Antibody Fv mutants against a Chloroflexota cupin

A tryptophan, the only one in the target sequence, lay beside the antibody's CDR-H2 loop in the starting model. The target was a cupin domain-containing protein from Chloroflexota.

Target sequence: MQVRKISEVEKEPAAGPLFTSDDVARQPLAPDSNDFNVSVVSFGVGVRNKFHYHESDQLLIVTEGRGVVVTESGDRAEVEAGDVVFAPAGEKHWHGSLPDTSFAHITVTRKGGQTTQTEE

Starting Fv: VH: QVQLVQSGAEVKKPGSSVKVSCKASGYNITDFAIHWVRQAPGQGLEWMGIIFPGEGYAYYNQRFKGRVTITADESTSTAYMELSSLRSEDTAVYYCARPQFGLRAIAYWGQGTLVTVSS VL: DIVMTQTPLSLSVTPGQPASISCRSSQSLVKPTGNIYLHWYLQKPGQSPQLLIYKLSNRLSGVPDRFSGSGSGTDFTLKISRVEAEDVGVYYCMQTLDQPFTFGQGTKLEIK

Structure prediction before any mutation:
């Protein structure tokens, strides 16, 4: 059994083609899990990922700030700390911070599942 | 009561542009996407693109090769679709439309705007 | 692009008789989660399209229960158990799985 304090886990840069800015960080929470990929992802102000989908279901547990979640067909919801978002496997979506705030969430997906970006 | 009210019919010459407006009421325009769909006379429906007015992102059917521009103005609760370099085959009724959360489907439609392109 | 093909393109039905409209997609609309993003619309003469059925088989509130949707994979069906005069118009299937979103060609339903 492992116990981790999120505040003690080092933030790693998470910039890459999936994100609209390099103001993104990640904190792995369960790197030794065989079943789960679990991280905190932190977005700077007005930063989002691009449209993508996951091979597995995804949970997003909002921990800080306010954000927005959007599906390719036009569903949109604003979210804040304490909210949980369920993104089913294969659902094309993006999420990120609102224009005036930062945003952080825990993500949970299946270990080894693929993420596919669909927006350039 | 969600309503999408579009601008009136227009007659245009080939090579010109048209800008159709879509005024949203009964909700905050920034809360939902707006689709644009057209229908040539006696023909089926063709999806043109979508805008997220709150974030300002628009995505287009590549068939229009950059001739279409979709915008929104939060302050007037109005979305716009502009189609440039008009051809006779662009004669159609143009609809704006809004999804309903969770349906993954367009649920509310404007009344349509007839655009006629003739010399 | 996902091509949606409807059959028949025109249908004449005696009032009170059933009607069936097929829609076929050029690729599967099923995701691993089992969700199917296939919808049905009716465009009555002189009107904007209206949503009838969303996500394969869910009737929108206010749509009569004589309308039902079904299907799997690439083959989908809209059924009207007893056609009424108010059902006249053009029916479209639509997919919202992948952009560009696409409609079938339409099926015109008439009363004979």
């Amino acid at each position: 059994m492992q116990v981790r304090k999120i505040s003690e886990v080092e933030k790693e840069p998470a910039a890459g083609p999936l994100f609209t800015s390099d103001d993104v960080a990640r904190q792995p929470l369960a790197p030794d899990s065989n079943d789960f990929n679990v991280s905190v992802v932190s977005f700077g102000v007005g930063v989002r990922n691009k449209f993508h989908y996951h091979e597995s279901d995804q949970l997003l547990i909002v921990t800080e700030g306010r954000g927005v979640v959007v599906t390719e067909s036009g569903d949109r919801a604003e979210v804040e700390a304490g909210d949980v978002v369920f993104a089913p496997a294969g659902e094309k979506h993006w999420h990120g911070s609102l224009p005036d705030t930062s945003f952080a969430h825990i993500t949970v997906t299946r270990k080894g599942g693929q993420t596919t970006q669909t927006e350039e | 009561q969600v309503q999408l009210v579009q601008s009136g019919a227009e007659v245009k010459k080939p090579g010109s542009s048209v800008k159709v407006s879509c005024k949203a009421s009964g909700y905050n325009i920034t809360d939902f996407a707006i689709h644009w769909v057209r229908q040539a006379p006696g023909q089926g429906l063709e999806w043109m693109g979508i805008i997220f007015p709150g974030e300002g992102y628009a995505y287009y059917n590549q068939r229009f090769k950059g001739r279409v521009t979709i915008t929104a103005d939060e302050s007037t609760s109005t979305a716009y679709m502009e189609l440039s370099s008009l051809r006779s085959e662009d004669t159609a009724v143009y609809y704006c439309a809004r999804p309903q959360f969770g349906l993954r489907a367009i649920a509310y439609w404007g009344q349509g705007t007839l655009v006629t392109v003739s010399s | 692009d996902i091509v949606m093909t409807q059959t028949p393109l025109s249908l004449s039905v005696t009032p009170g008789q059933p009607a069936s409209i097929s829609c076929r997609s050029s690729q599967s609309l099923v995701k691993p989660t089992g969700n199917i993003y296939l919808h049905w619309y009716l465009q009555k003469p002189g009107q904007s399209p209206q949503l009838l059925i969303y996500k394969l088989s869910n009737r929108l509130s206010g749509v009569p229960d004589r309308f039902s949707g079904s299907g799997s994979g690439t083959d989908f069906t809209l059924k009207i158990s007893r056609v009424e005069a108010e059902d006249v118009g053009v029916y479209y299937c639509m997919q919202t799985l992948d952009q560009p979103f696409t409609f079938g060609q339409g099926t015109k339903l008439e009363i004979k």

All structures, and all judgments of stronger, weaker or unchanged binding, were computed rather than measured. Antibody residues are labelled heavy or light and numbered sequentially along each chain; unlabelled residues belong to the target. Each mutant was built on and compared with the reference, the best design so far.

Mutant 1. Light T96→Y/D98→K was predicted to perform worse than the reference, the starting Fv. Light T96 had grazed S73, while light D98 had formed a salt bridge with K92 despite lying near E72. Reversing that charge may have replaced the bridge with repulsion, but no reliable pose emerged to show this.

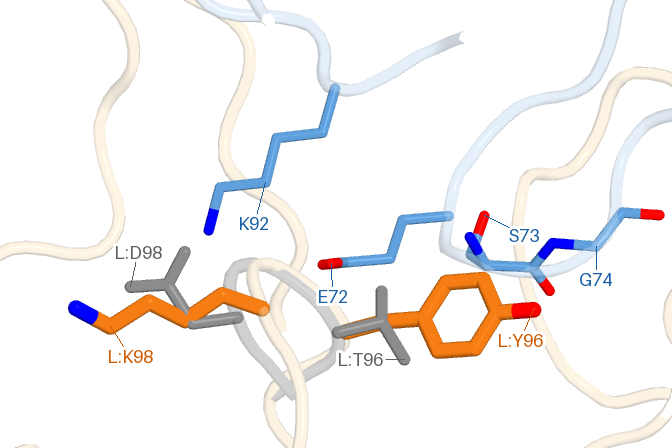
Light T96→Y/D98→K laid onto the reference pose, with old side chains gray, new ones orange and target E72, S73, G74 and K92 blue. Here and below, any dashes link polar atoms that lie close in one sampled model; the text follows the consensus of the predictions, so the two can differ.

Mutant 2. Heavy Q100→Y/L103→K lost predicted affinity. Both original CDR-H3 residues had only brushed D75, and the mutant could not be placed with confidence, so the contacts left the loss unexplained.

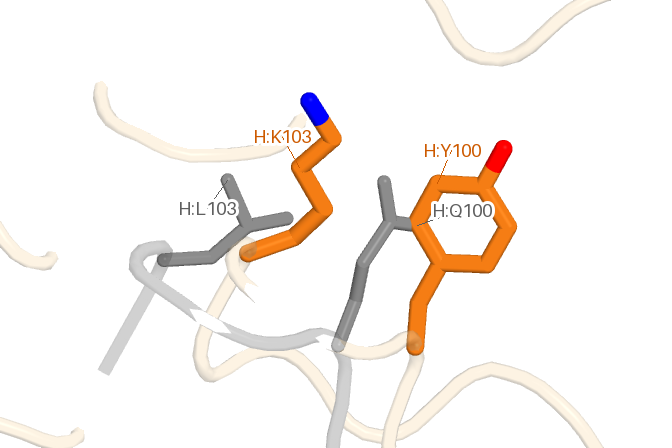
Heavy Q100→Y/L103→K, with no target residue near enough to draw.

Mutant 3. With heavy E55→Y/light F101→D, affinity was expected to decrease. Heavy E55 had rested against R76 and W94, forming a salt bridge with the arginine, and light F101 had covered E72 and S73. The new pose was uncertain; removing the bridge or putting an acid beside E72 could each have hurt.

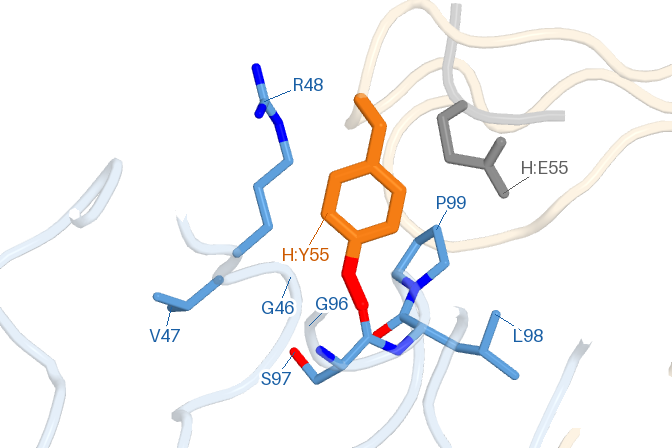
Heavy E55→Y, with target residues including G46, V47, R48 and S97.

Mutant 4. Light K31→R/F101→Y fared worse than the reference in the prediction. Light K31 had lain against G90, and light F101 against E72 and S73. Both mutations were conservative, yet no dependable pose resulted, perhaps because the larger guanidinium or the added hydroxyl fitted poorly.

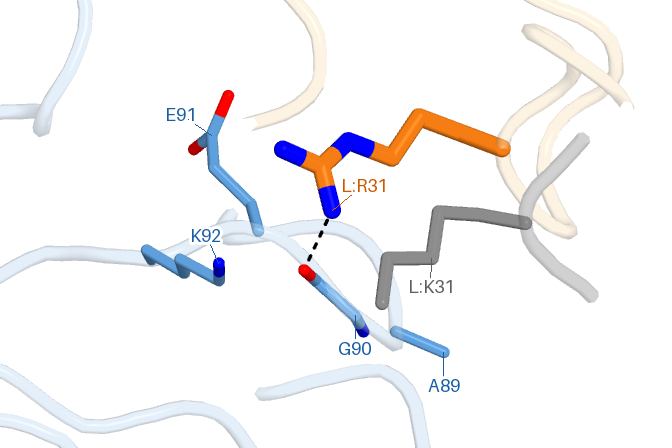
Light K31→R with target A89, G90, E91 and K92.

Mutant 5. Heavy F101→S/light L97→I gave up modelled affinity. The heavy F101 ring had spanned strand residues D75, R76 and A77, whereas light L97 had scarcely reached E72 and K92. Serine probably could not cover the same surface, though the pose was unresolved and neither mutation was tested alone.

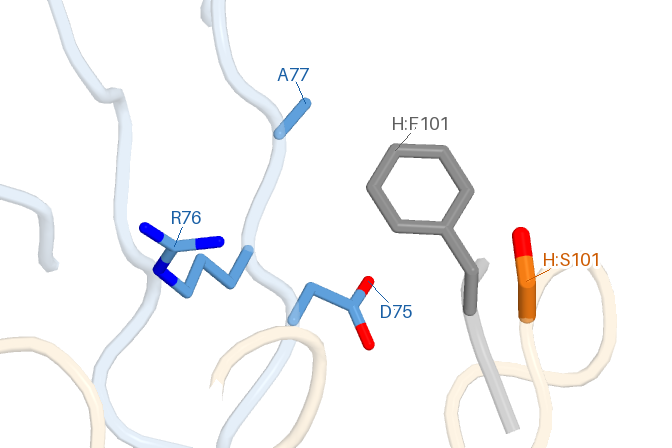
Heavy F101→S laid onto the reference pose, with target D75, R76 and A77.

Mutant 6. With heavy R104→K/light T33→G, predicted affinity rose sharply. Heavy R104 had packed against and hydrogen-bonded to S73, with a salt bridge to E91; the lysine bridged both D75 and E91. Light T33 had touched P88 and A89, while the glycine made no lasting contact, and light Y37 gained a hydrogen bond to E91. The compact ammonium group may have suited the paired acids, and glycine may have let CDR-L1 settle differently. This mutant became the reference.

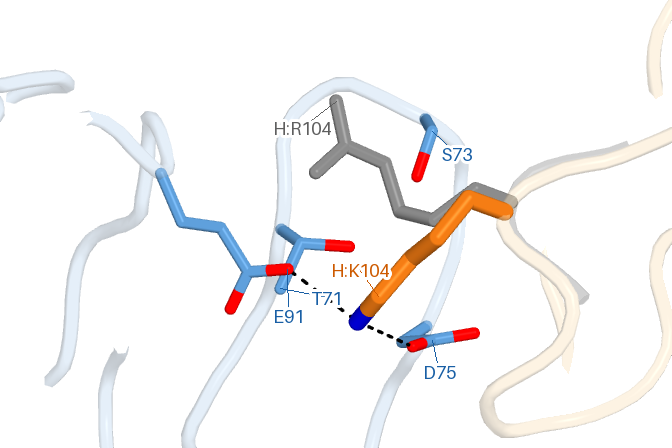
Heavy R104→K with target T71, S73, D75 and E91.

Mutant 7. Heavy P99→Y was computed to perform far worse than the reference. The proline had sat against G74, whose lack of a side chain allows a close approach. The mutant had no convincing pose; tyrosine was probably too bulky there, or CDR-H3 needed proline's rigidity.

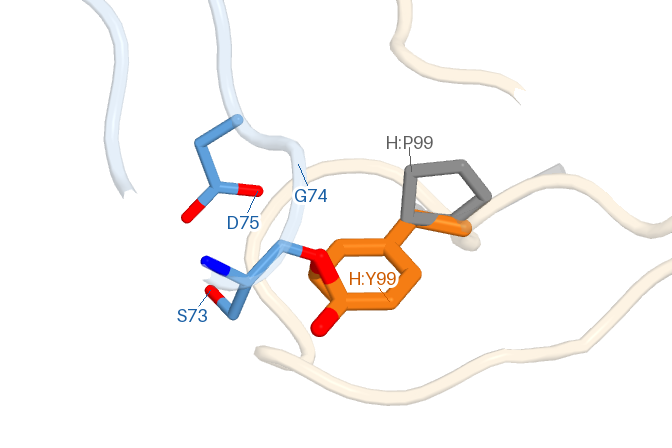
Heavy P99→Y with target S73, G74 and D75.

Mutant 8. Heavy F52→I lost much predicted affinity. The phenylalanine had packed against F51, V70 and G74, a largely nonpolar patch. Although the new contacts were uncertain, this single mutation suggested that the patch needed a ring's reach and flat face as well as hydrophobicity.

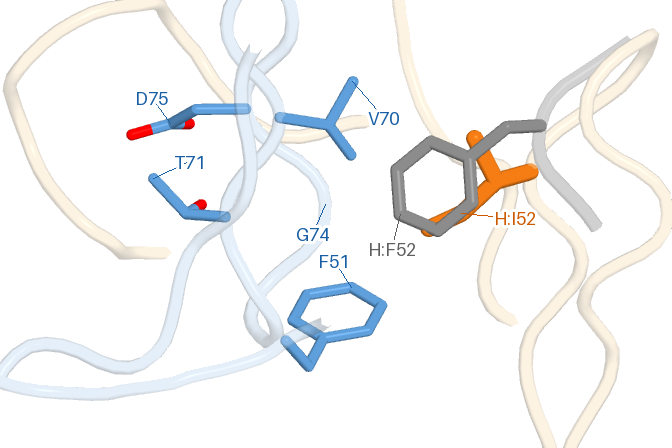
Heavy F52→I with target F51, V70, T71, G74 and D75.

Mutant 9. With heavy I50→Y/light T96→Y, affinity was expected to fall steeply. Heavy I50 had skimmed E72, S73 and G74, and light T96 had just reached S73. Two tyrosines may have crowded this turn, but no trustworthy pose was obtained.

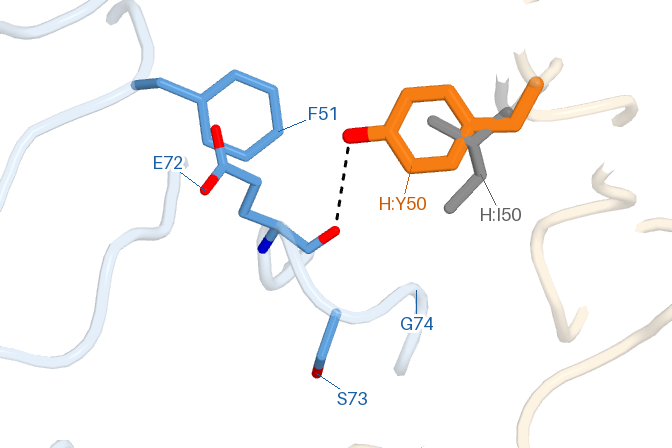
Heavy I50→Y with target F51, E72, S73 and G74.

Mutant 10. Heavy F32→A was predicted to outperform the reference. The phenylalanine had made no steady contact, and alanine only grazed G74 and R76, but neighbouring heavy A33 gained a backbone-to-backbone hydrogen bond with G74. Heavy D31 lost both its R76 salt bridge and its unfavorable proximity to E78, and heavy E55 came away from V68. Removing the ring apparently helped indirectly, by letting CDR-H1 shift along the strand. The mutation was carried forward.

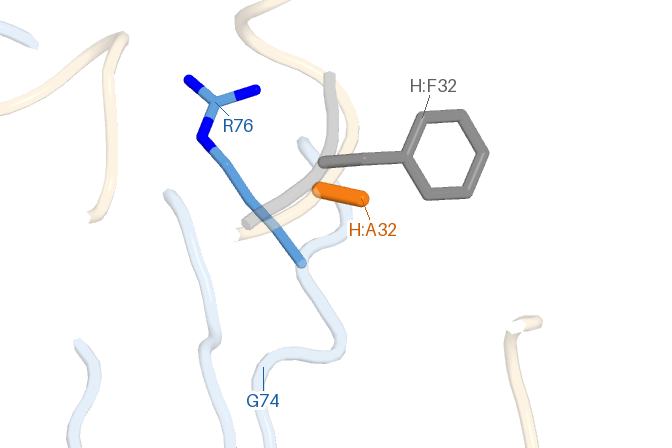
Heavy F32→A with target G74 and R76.

Mutant 11. Heavy K104→G/light T96→S suffered a large loss of computed affinity. Glycine gave up the salt bridges to D75 and E91, while serine brushed S73 as threonine had. Hydrogen bonds from heavy A33 to G74 and heavy H35 to S73 also vanished, as did heavy F52's contact with F51. New contacts, including a heavy L103 backbone hydrogen bond to D75, evidently did not compensate. The missing charge seemed the likelier cause, though it was not isolated.

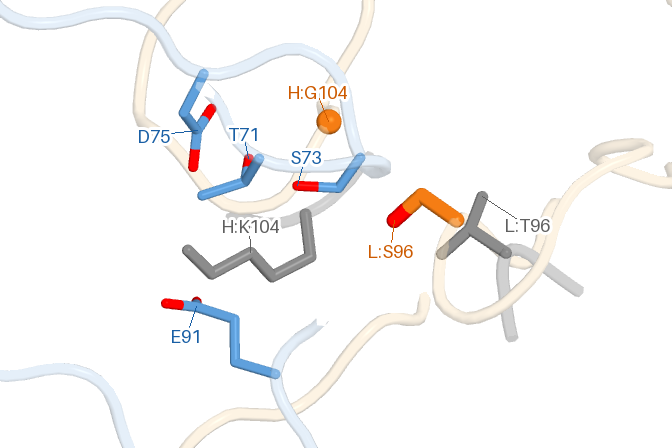
Heavy K104→G/light T96→S with target T71, S73, D75 and E91.

Mutant 12. With heavy E55→Q/light P32→H, modelled affinity dropped greatly. Heavy E55 had paired with R76, and light P32 had leaned on A89. The mutant's placement was unreliable. Glutamine kept the shape of glutamate without its charge, so a lost salt bridge was plausible, as was disruption of CDR-L1 by histidine.

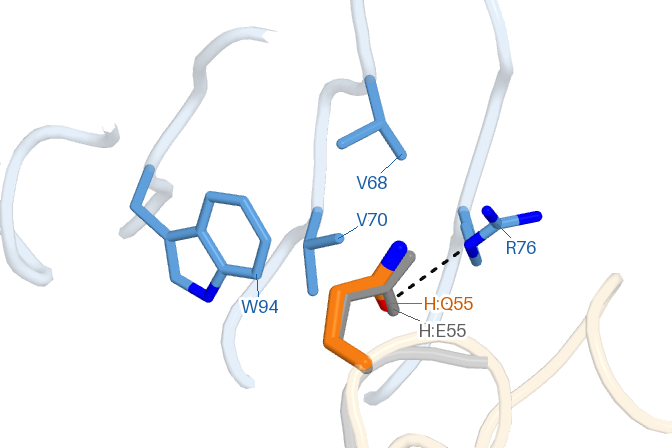
Heavy E55→Q with target V68, V70, R76 and W94.

Mutant 13. Heavy Y57→L/light K31→L performed better than the reference in the prediction. Heavy L57 kept the packing against R48 and W94 without tyrosine's hydrogen bond to R48. Light K31 had hydrogen-bonded to the G90 backbone but sat near the like-charged K92; light L31 packed against G90 and E91. Heavy F101 also gained contact with R76. Relieved repulsion and added packing may have outweighed the lost hydrogen bonds. Both mutations entered the reference.

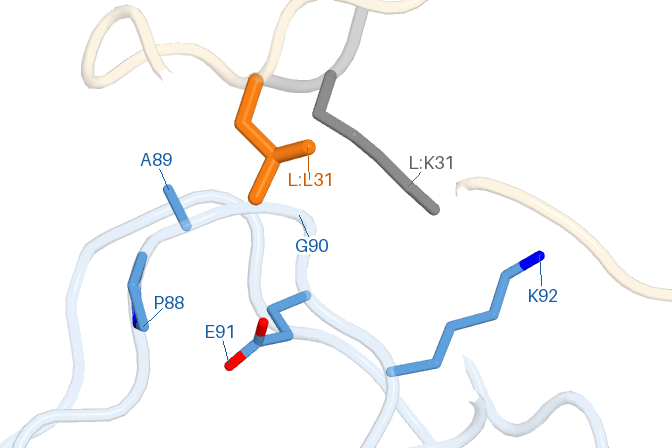
Light K31→L with target P88, A89, G90, E91 and K92.

Mutant 14. Heavy D31→Q roughly kept its predicted affinity. Aspartate and glutamine alike made only glancing contact with R76. With the salt bridge already gone, the charge probably mattered little, and the reference stayed unchanged.

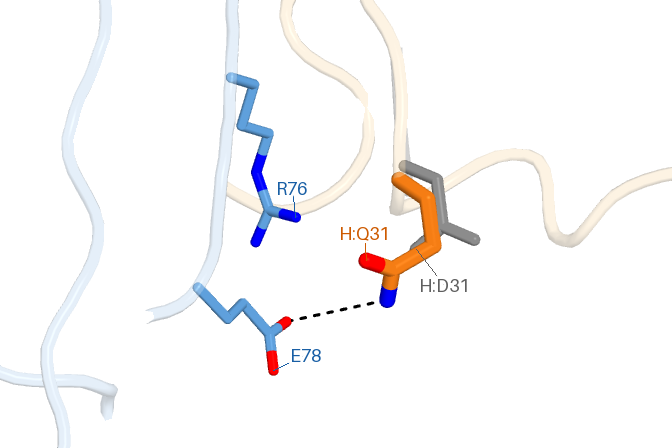
Heavy D31→Q with target R76 and E78.

Mutant 15. With heavy Y59→M/G102→R, affinity was expected to decline. Methionine still touched F51 but lost tyrosine's packing and hydrogen bond with E119. Heavy R102 retained glycine's backbone hydrogen bond to D75. The lost E119 contacts offered the simplest explanation, although a cost from arginine could not be excluded.

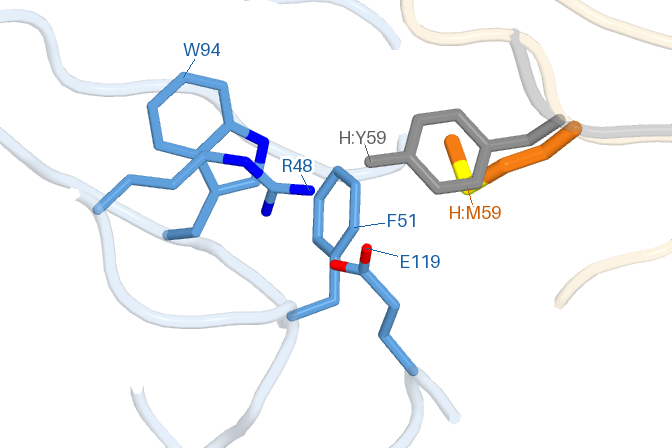
Heavy Y59→M with target R48, F51, W94 and E119.

Mutant 16. Heavy F101→K/light P32→F was predicted to do far worse than the reference. Lysine merely skimmed D75 and R76, where the ring had covered D75 through A77. Light F32 kept the A89 contact and added Y53 and E55, but light L31 lost its packing with E91. The new peripheral contacts apparently could not offset these losses.

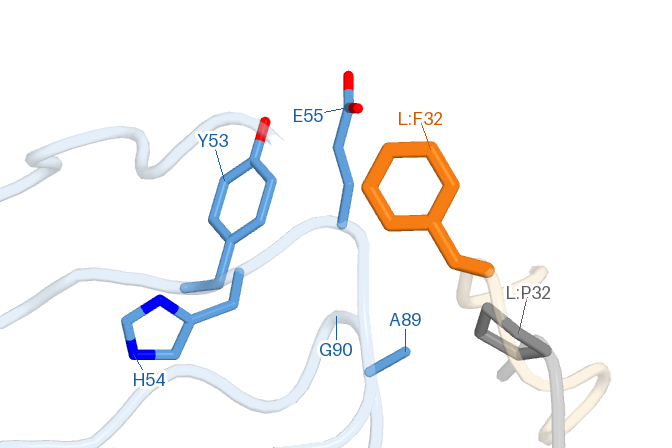
Light P32→F with target Y53, H54, E55, A89 and G90.

The best design overall was mutant 13, carrying heavy F32→A/Y57→L/R104→K and light K31→L/T33→G. It was predicted to bind far better than the start, and its interface was modelled with confidence.

Final Fv: VH: QVQLVQSGAEVKKPGSSVKVSCKASGYNITDAAIHWVRQAPGQGLEWMGIIFPGEGLAYYNQRFKGRVTITADESTSTAYMELSSLRSEDTAVYYCARPQFGLKAIAYWGQGTLVTVSS VL: DIVMTQTPLSLSVTPGQPASISCRSSQSLVLPGGNIYLHWYLQKPGQSPQLLIYKLSNRLSGVPDRFSGSGSGTDFTLKISRVEAEDVGVYYCMQTLDQPFTFGQGTKLEIK

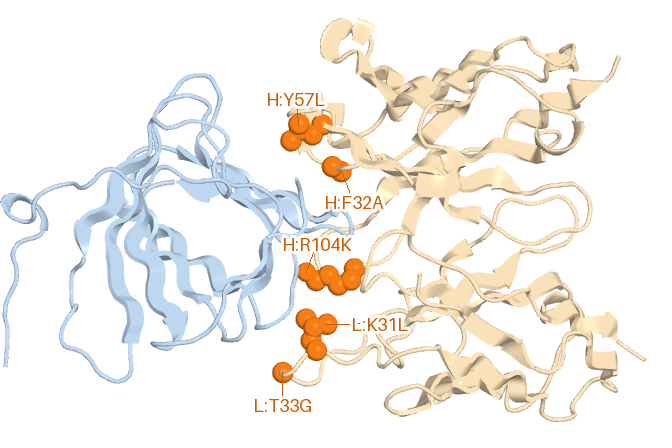
The final complex, with the target pale blue, the Fv pale orange and side chains differing from the start as orange spheres.

The predictions favored a binder fitted closely around target E72 through A77. Aromatic rings carried much of the packing: heavy F52 against F51, V70 and G74, heavy F101 along D75 through A77, and light F101 over E72 and S73. Compact heavy A33 and heavy P99 met G74, with alanine preferred to phenylalanine at heavy 32. Hydrogen bonds involving backbone atoms tied heavy T30, H35 and G102 and light Q99 to the same stretch.

The favored charges had partners: lysine at heavy 104 for D75 and E91, glutamate at heavy 55 for R76, and aspartate at light 98 for K92. Tyrosines at heavy 59 and light 37 supplied hydrogen bonds to E119 and E91, respectively. Leucine sufficed at heavy 57 beside W94, and the preferred CDR-L1 had leucine, proline and glycine at light 31 to 33.

The predictions argued most directly against bulk at heavy 99 and against removing the ring at heavy 52. Less certainly, because the mutations came in pairs, they disfavored breaking the retained salt bridges, replacing heavy Y59, heavy F101, light P32 or light F101, and crowding the S73 turn with tyrosines.